Point mutations in a minibinder against a nuclear transport factor 2 family protein

The target was a nuclear transport factor 2 family protein from Halomonadaceae.

Target sequence: MEGTVHEKLLETRRQWYAAYIEGNVGQLDHIESDDFVLINEAGLQGKLDQLGNIAEAVAAGQWFARGSRAEDVTLRVLPLDDVVSIYGQGRIAEHDRSRPWLHFSELWCKENGEWRVLTLHFTTASAAA

Starting minibinder sequence: MSVRAFVASVERQARRYGATDRERRQVRRFGRKLRRAGRLDPAGVAFLEILVRRWRRRAARRR

Computed backbone of the complex, before any changes:
Amino acid sequence: MEGTVHEKLLETRRQWYAAYIEGNVGQLDHIESDDFVLINEAGLQGKLDQLGNIAEAVAAGQWFARGSRAEDVTLRVLPLDDVVSIYGQGRIAEHDRSRPWLHFSELWCKENGEWRVLTLHFTTASAAA
Amino acid sequence: MSVRAFVASVERQARRYGATDRERRQVRRFGRKLRRAGRLDPAGVAFLEILVRRWRRRAARRR
Repeated sequence: MEGTVHEKLLETRRQWYAAYIEGNVGQLDHIESDDFVLINEAGLQGKLDQLGNIAEAVAAGQWFARGSRAEDVTLRVLPLDDVVSIYGQGRIAEHDRSRPWLHFSELWCKENGEWRVLTLHFTTASAAA
Repeated sequence: MSVRAFVASVERQARRYGATDRERRQVRRFGRKLRRAGRLDPAGVAFLEILVRRWRRRAARRR
């Protein structure tokens, strides 16, 4: 299955979401390309804007609760030559908060033997698929 | 290292390596937060260190 062929990519992706949930900007910096871009309903954020906003929120105690996790209801992996697109629907689940489901698209590339994320685009879904 | 010494070091490197206006604003923003807190908050420190590494890589490419 596709998961076996891209096992290292999916492990790096798990680490990326774990670092995001933790607010670990150092690990995020490592996994994200220098040209990383995040796009959502609020607009476009470059890498340094994203990392700064996360660092500020963590320092203020306004980041995800301990025990939060990423949940995917659908996940597709689409290899395209030098890059891999990963897309689907998921959310970050928190025990004491209702969190919306999201449609997402990620673009990944391999640089010097390491997977790095180039883009993340997500928008709020009206319901889980 | 003290908060004052750390922030001053980051500010010196921003000038040395030619940080952009946006990057300098982030240094000022986080410098104020660290000074107000009176401690080296790990998330703020990590972010400022990311900026320094980015400037060093940029400067190395120009050479």

All structures and binding effects here were computed rather than measured, so however believable, they remain predictions.

The first mutant changed Ala43 to Trp in the binder's third helix, and predicted affinity fell relative to the starting design, which served as the baseline. Alanine had rested against the target's Ala55 and Val58. Tryptophan kept those neighbors and also reached Ala59, so the contacts alone did not explain the drop. Possibly such a large ring was awkward to fit where a methyl group had been enough.

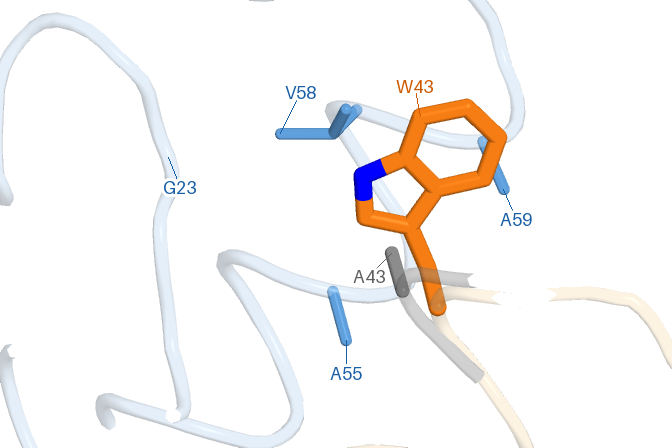
Ala43 to Trp, with the old side chain in gray, the new one in orange, and target Gly23, Ala55, Val58 and Ala59 in blue. These views use one predicted model apiece and draw its polar contacts as dashes; the text goes by what most predictions agree on, which may be fewer bonds.

Changing Phe47 to Met, a turn further along that helix, left the modelled interaction about as strong as the baseline's. The ring had covered target Leu48, Leu51 and Gly52, while methionine gave up Leu48 and added Val25 and Ala55. Among other adjustments, binder Arg57 gained a salt bridge to target Asp29, and binder Ala43 lost touch with target Val58. A flexible hydrophobic chain could apparently stand in for the ring, but the mutation was not kept.

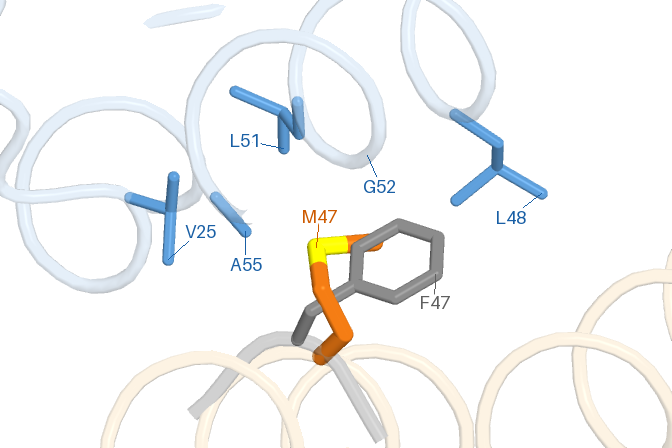
Phe47 to Met, shown with target Val25, Leu48, Leu51, Gly52 and Ala55.

Thr20 to Ser, in a binder loop, was predicted to be harmless but no improvement. Neither residue held a lasting contact with the target, which probably explains why removing a methyl group mattered so little. Binder Glu23 did settle against target Leu48, without evident benefit.

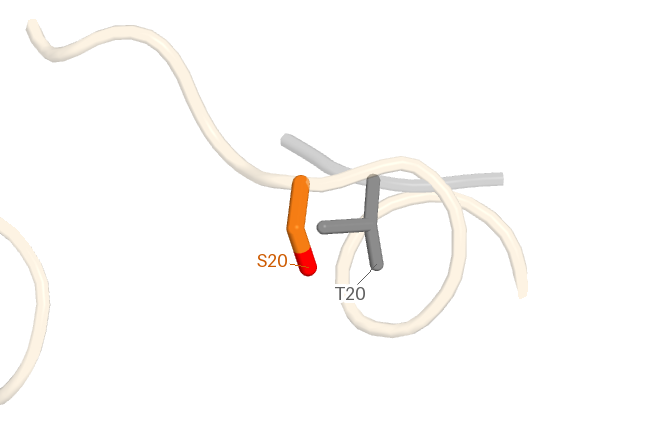
Thr20 to Ser, with no target residue near enough to be drawn.

With Ile50 to Met in the binder's third helix, predicted affinity stayed roughly level. Isoleucine had touched target Val25, Asp29 and Leu51, and methionine let go of Val25. Further along, binder Arg57 formed a salt bridge with target Asp29 while approaching the like-charged target Lys47, and binder Arg61 paired with target Asp34. The gains and losses may have cancelled, and the baseline was unchanged.

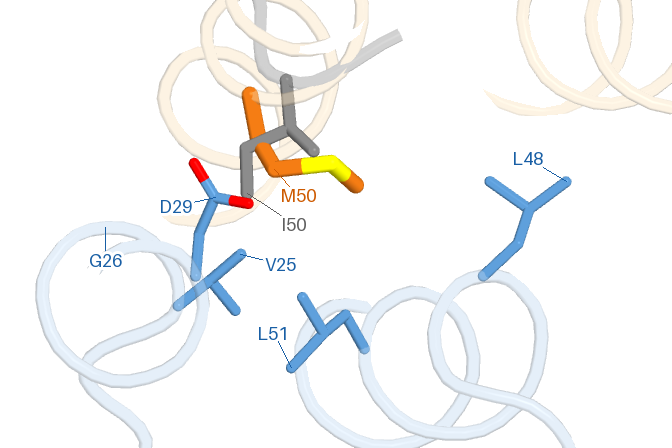
Ile50 to Met among target Val25, Gly26, Asp29, Leu48 and Leu51.

The next mutant took Arg22 to Tyr in the binder's second helix and matched the baseline in silico. Arginine had made a salt bridge with target Asp49. Tyrosine instead lay against target Leu48 and Asp49 and hydrogen bonded to both the side chain and backbone of that aspartate. This looked like an even trade of a charge pair for packing and hydrogen bonding, and arginine stayed.

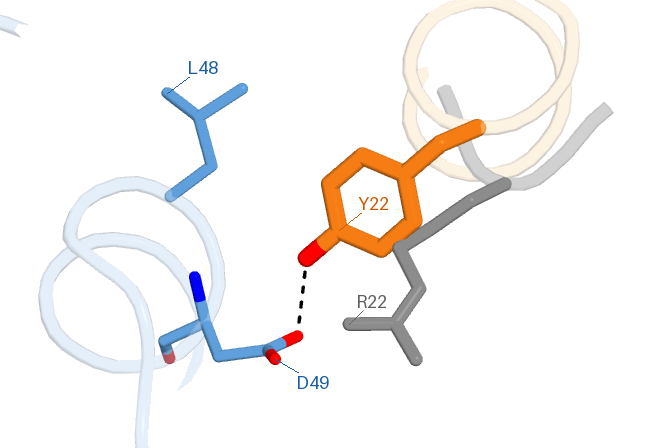
Arg22 to Tyr beside target Leu48 and Asp49.

Mutating the binder's Phe47 to Val made no real difference to predicted affinity. The shorter side chain reached only target Leu48, giving up Leu51 and Gly52, and the binder shifted on the target. In the new pose, binder Arg29 left target Glu56 and took over the salt bridge to target Asp49 from binder Arg22. Binder Gln26 and Pro42 met target Leu48 and Ala59, respectively, while binder Phe30 came off target Gly52. The rearrangement may have compensated for the missing ring. Valine was not adopted.

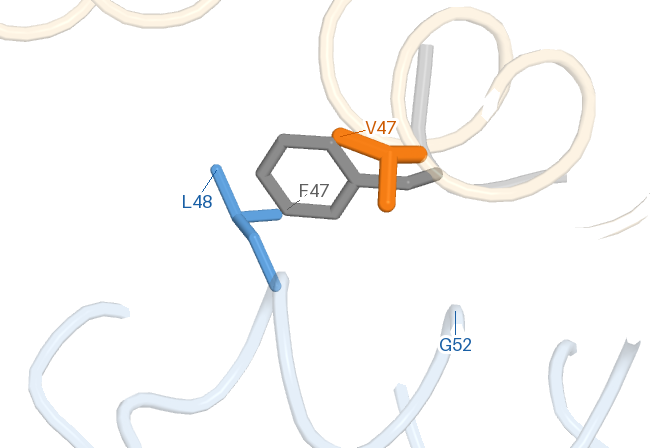
Phe47 to Val near target Leu48 and Gly52, with the old binder superimposed on the new pose.

Glu23 to Asp, in the binder's second helix, was computed to be neutral. Glutamate only grazed target Leu48, and aspartate did the same. With the charge preserved and so little contact at stake, shortening the chain presumably disturbed little.

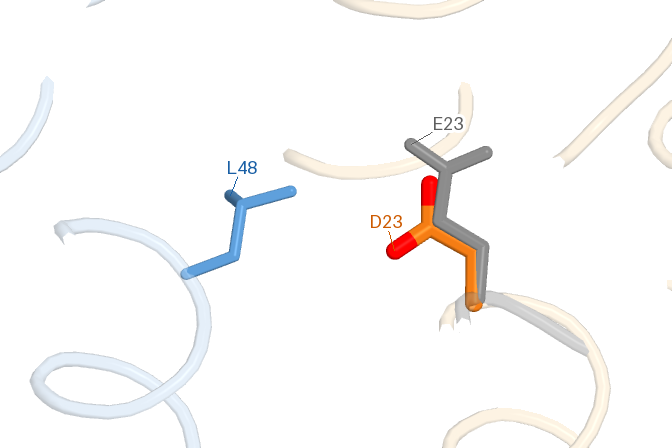
Glu23 to Asp next to target Leu48.

At the binder's C-terminus, Arg63 to Ala left the modelled interaction essentially unchanged. Neither side chain engaged the target consistently, suggesting that this particular positive charge contributed little. The starting design remained the baseline.

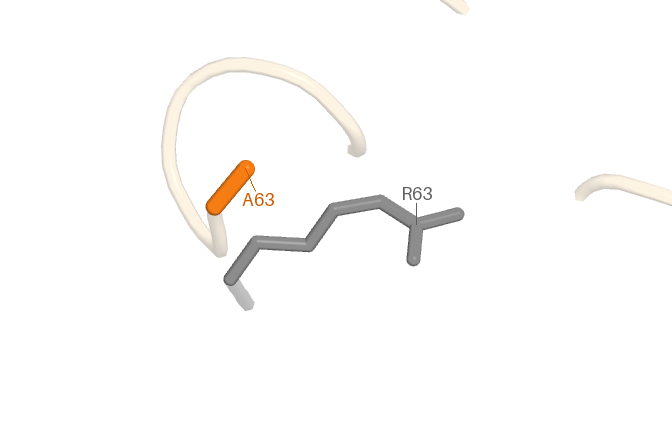
Arg63 to Ala, with no target residue within drawing distance.

Arg53 to Leu, in the binder's third helix, was computed to be highly unfavorable. Arginine had formed a salt bridge with target Asp29, whereas leucine found no stable partner. A shorter, uncharged side chain has little to offer a carboxylate, so the lost charge pair was the likely cause, and the mutation was discarded.

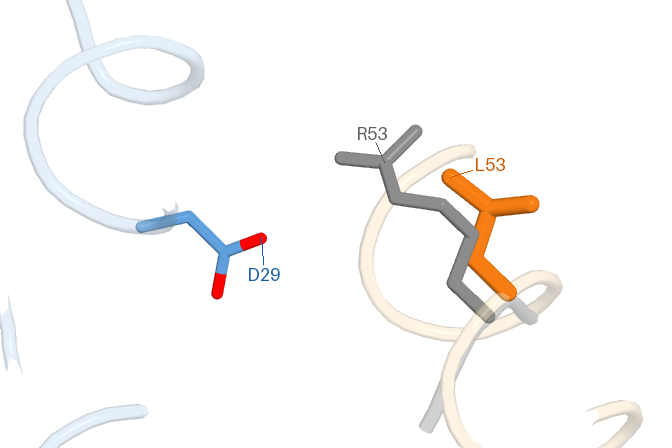
Arg53 to Leu, shown with target Asp29.

The mutant carrying Arg57 to Tyr, a turn further down the binder helix, underperformed the baseline in silico. The arginine's salt bridge to Asp34, in a target loop, disappeared, and tyrosine made no persistent contact in its place. Although a tyrosine hydroxyl can hydrogen bond to aspartate, this site seemed to call for a positive charge.

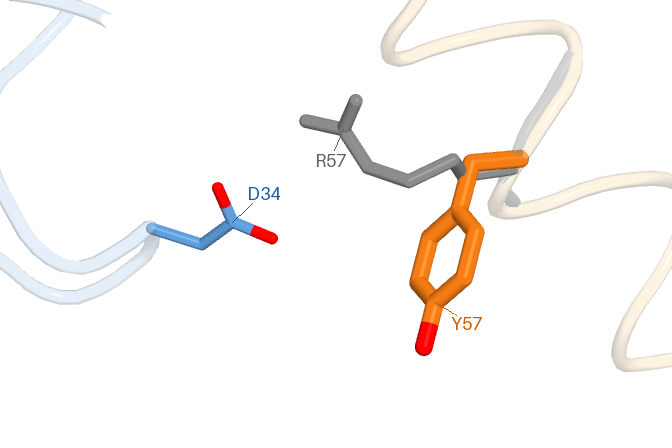
Arg57 to Tyr, shown with target Asp34.

When the binder's Ile50 was changed to Val, predicted affinity rose sharply, and this mutant became the baseline. Valine touched the same target residues as isoleucine: Val25, Asp29 and Leu51. The differences lay further along the helix, where binder Arg57 added a salt bridge to target Asp29, also drawing near target Lys47, and binder Arg61 paired with target Asp34. Methionine had produced those same additions without a benefit, so they cannot be the whole explanation. One reading is that the smaller valine let the helix seat more comfortably, gaining the salt bridges while keeping the Val25 contact that methionine had lost.

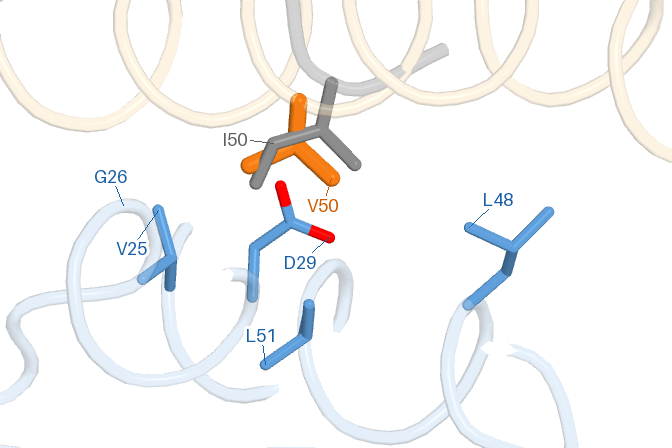
Ile50 to Val among target Val25, Gly26, Asp29, Leu48 and Leu51.

Phe47 to Val was then made in the Val50 binder, and the modelled interaction got weaker. In this baseline the ring lay across target Leu51, Gly52 and Ala55, but valine reached only Leu48. Binder Arg22 also lost its salt bridge to target Asp49, and binder Ala43 and Val50 parted from target Val58 and Val25, respectively. A mutation tolerated earlier thus carried a predicted cost here, perhaps because shrinking both positions 47 and 50 left too little hydrophobic bulk on that face. Phenylalanine stayed.

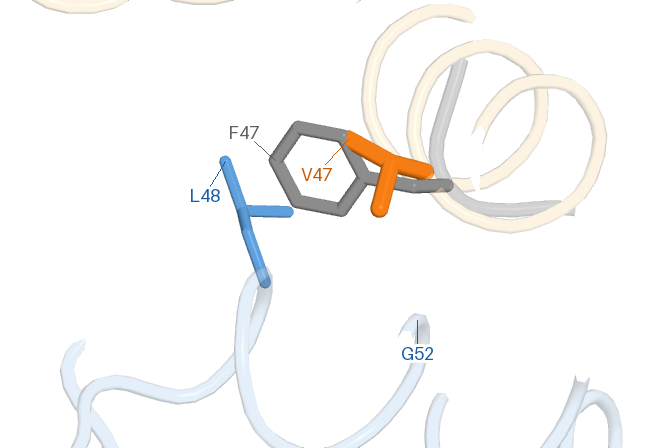
Phe47 to Val near target Leu48 and Gly52, with the previous binder overlaid on the mutant's pose.

The binder mutation Arg57 to Lys was predicted to be harmful. Arginine had spanned target Asp29 and Asp34, while lysine held only Asp34. Lysine also avoided the like charge of target Lys47, but that evidently did not make up the difference. Together with the tyrosine result, this suggested that the position benefited from arginine's reach and broad guanidinium group as well as its charge.

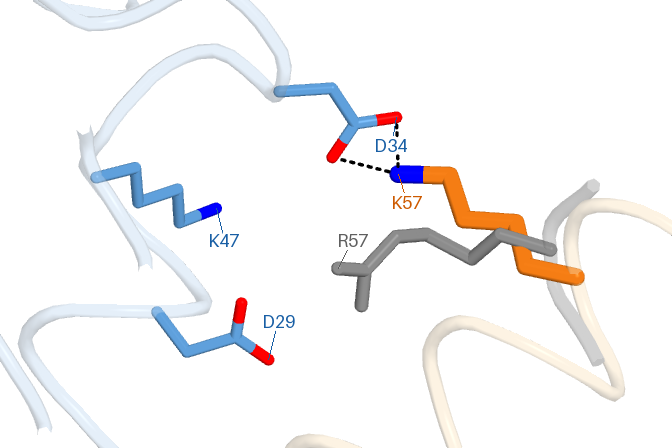
Arg57 to Lys with target Asp29, Asp34 and Lys47.

In the binder's second helix, Phe30 to Arg made predicted affinity fall steeply. Phenylalanine had sat over target Gly52, Ala55 and Glu56. Arginine kept contact with Gly52 and Glu56, adding a hydrogen bond to the glycine backbone and a salt bridge to the glutamate, but both it and binder Phe47 lost target Ala55. The new polar contacts may not have repaid the cost of pulling a charged group out of water and unsettling the neighboring ring.

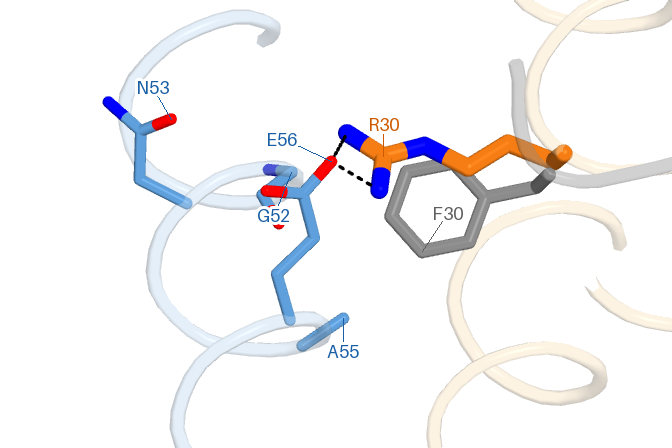
Phe30 to Arg facing target Gly52, Asn53, Ala55 and Glu56.

Phe30 to His, at the same binder position, performed on a par with the baseline in silico. Histidine stayed against target Gly52 and Glu56 but lost Ala55, and binder Lys33 lost its salt bridge to target Glu56. Direct contact between position 30 and target Ala55 therefore seemed dispensable. A flat, largely uncharged ring may be what suits the open surface over a helical glycine. The baseline kept phenylalanine.

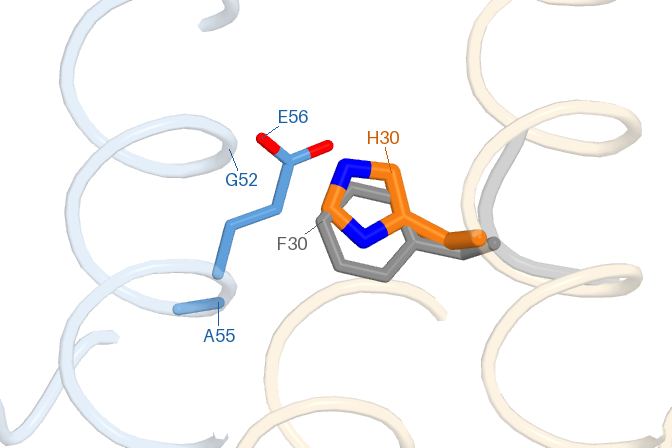
Phe30 to His facing target Gly52, Ala55 and Glu56.

Gly44 to Ile, early in the binder's third helix, was computed to be favorable and joined Val50 in the baseline. Glycine had made no lasting contact, whereas isoleucine leaned on target Ala59. Binder Asp41 also regained contact with that alanine, although binder Phe30 lost target Ala55. The added hydrophobic contact plausibly helped, and replacing a flexible glycine may also have steadied the helix.

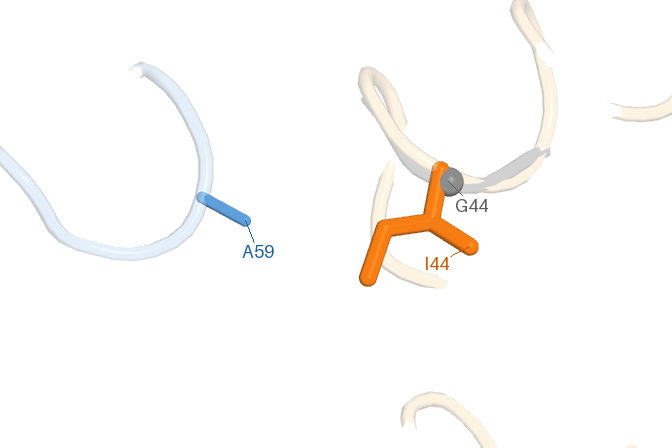
Gly44 to Ile beside target Ala59.

Changing Arg54 to Glu in the binder's third helix left predicted affinity about where it was. Arginine had hydrogen bonded to the backbone of target Asp34 and rested against target Leu48. Glutamate did neither and placed a negative charge near Asp34. Binder Val50 also lost target Val25, and binder Arg61 lost its salt bridge to target Asp34. The contacts did not explain why all this was tolerated, and the mutation was not carried forward.

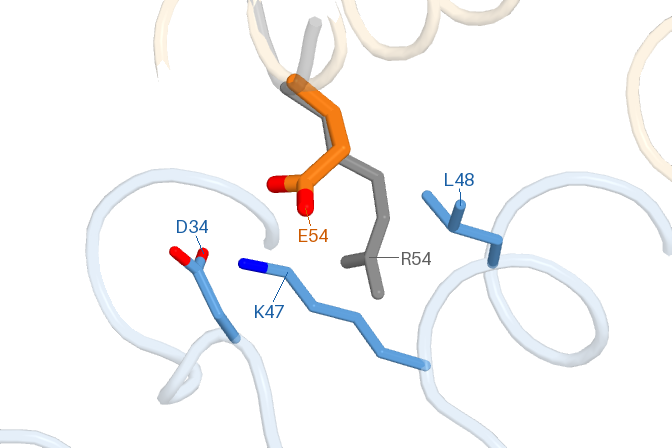
Arg54 to Glu with target Asp34, Lys47 and Leu48.

The best design overall combined Ile50 to Val with Gly44 to Ile. It far outperformed the starting design in silico, and its interface was predicted with confidence.

Final minibinder sequence: MSVRAFVASVERQARRYGATDRERRQVRRFGRKLRRAGRLDPAIVAFLEVLVRRWRRRAARRR

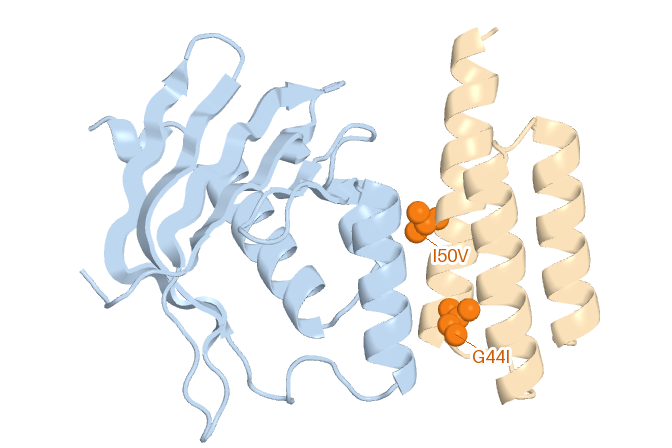
The whole final complex, with the target in pale blue, the binder in pale orange, and the side chains changed from the start as orange spheres.

Against this target, the predictions favor a binder whose third helix presents a hydrophobic stretch followed by arginines. In the hydrophobic stretch, the preferred size differs by position. The models favor a small alanine at binder position 43 against target Ala55 and Val58, isoleucine at 44 to reach target Ala59, and a compact valine at 50 beside target Val25 and Asp29. Between them, phenylalanine at 47 covers target Leu51, Gly52 and Ala55. Methionine was a comparable substitute at 47, though it was tried only in the starting design.

Among the charges, the predictions most clearly favor binder Arg53 paired with target Asp29, and binder Arg57 spanning target Asp29 and Asp34. Binder Arg54 and Arg61 also contact Asp34, but those interactions appeared more expendable. On the binder's second helix, the models prefer a ring, phenylalanine or histidine, at position 30 over target Gly52. Around it, binder Arg22 pairs with target Asp49, where tyrosine served about as well, and binder Arg29 and Lys33 pair with target Glu56. The mutations tried at binder positions 20, 23 and 63 made little predicted difference.

The predictions argue against tryptophan at binder position 43, arginine at 30, removing the charge at 53, and replacing Arg57, even with lysine. They also disfavor valine at 47 once position 50 is valine, so a mutation computed to be harmless on one baseline is worth checking again after its neighbors change.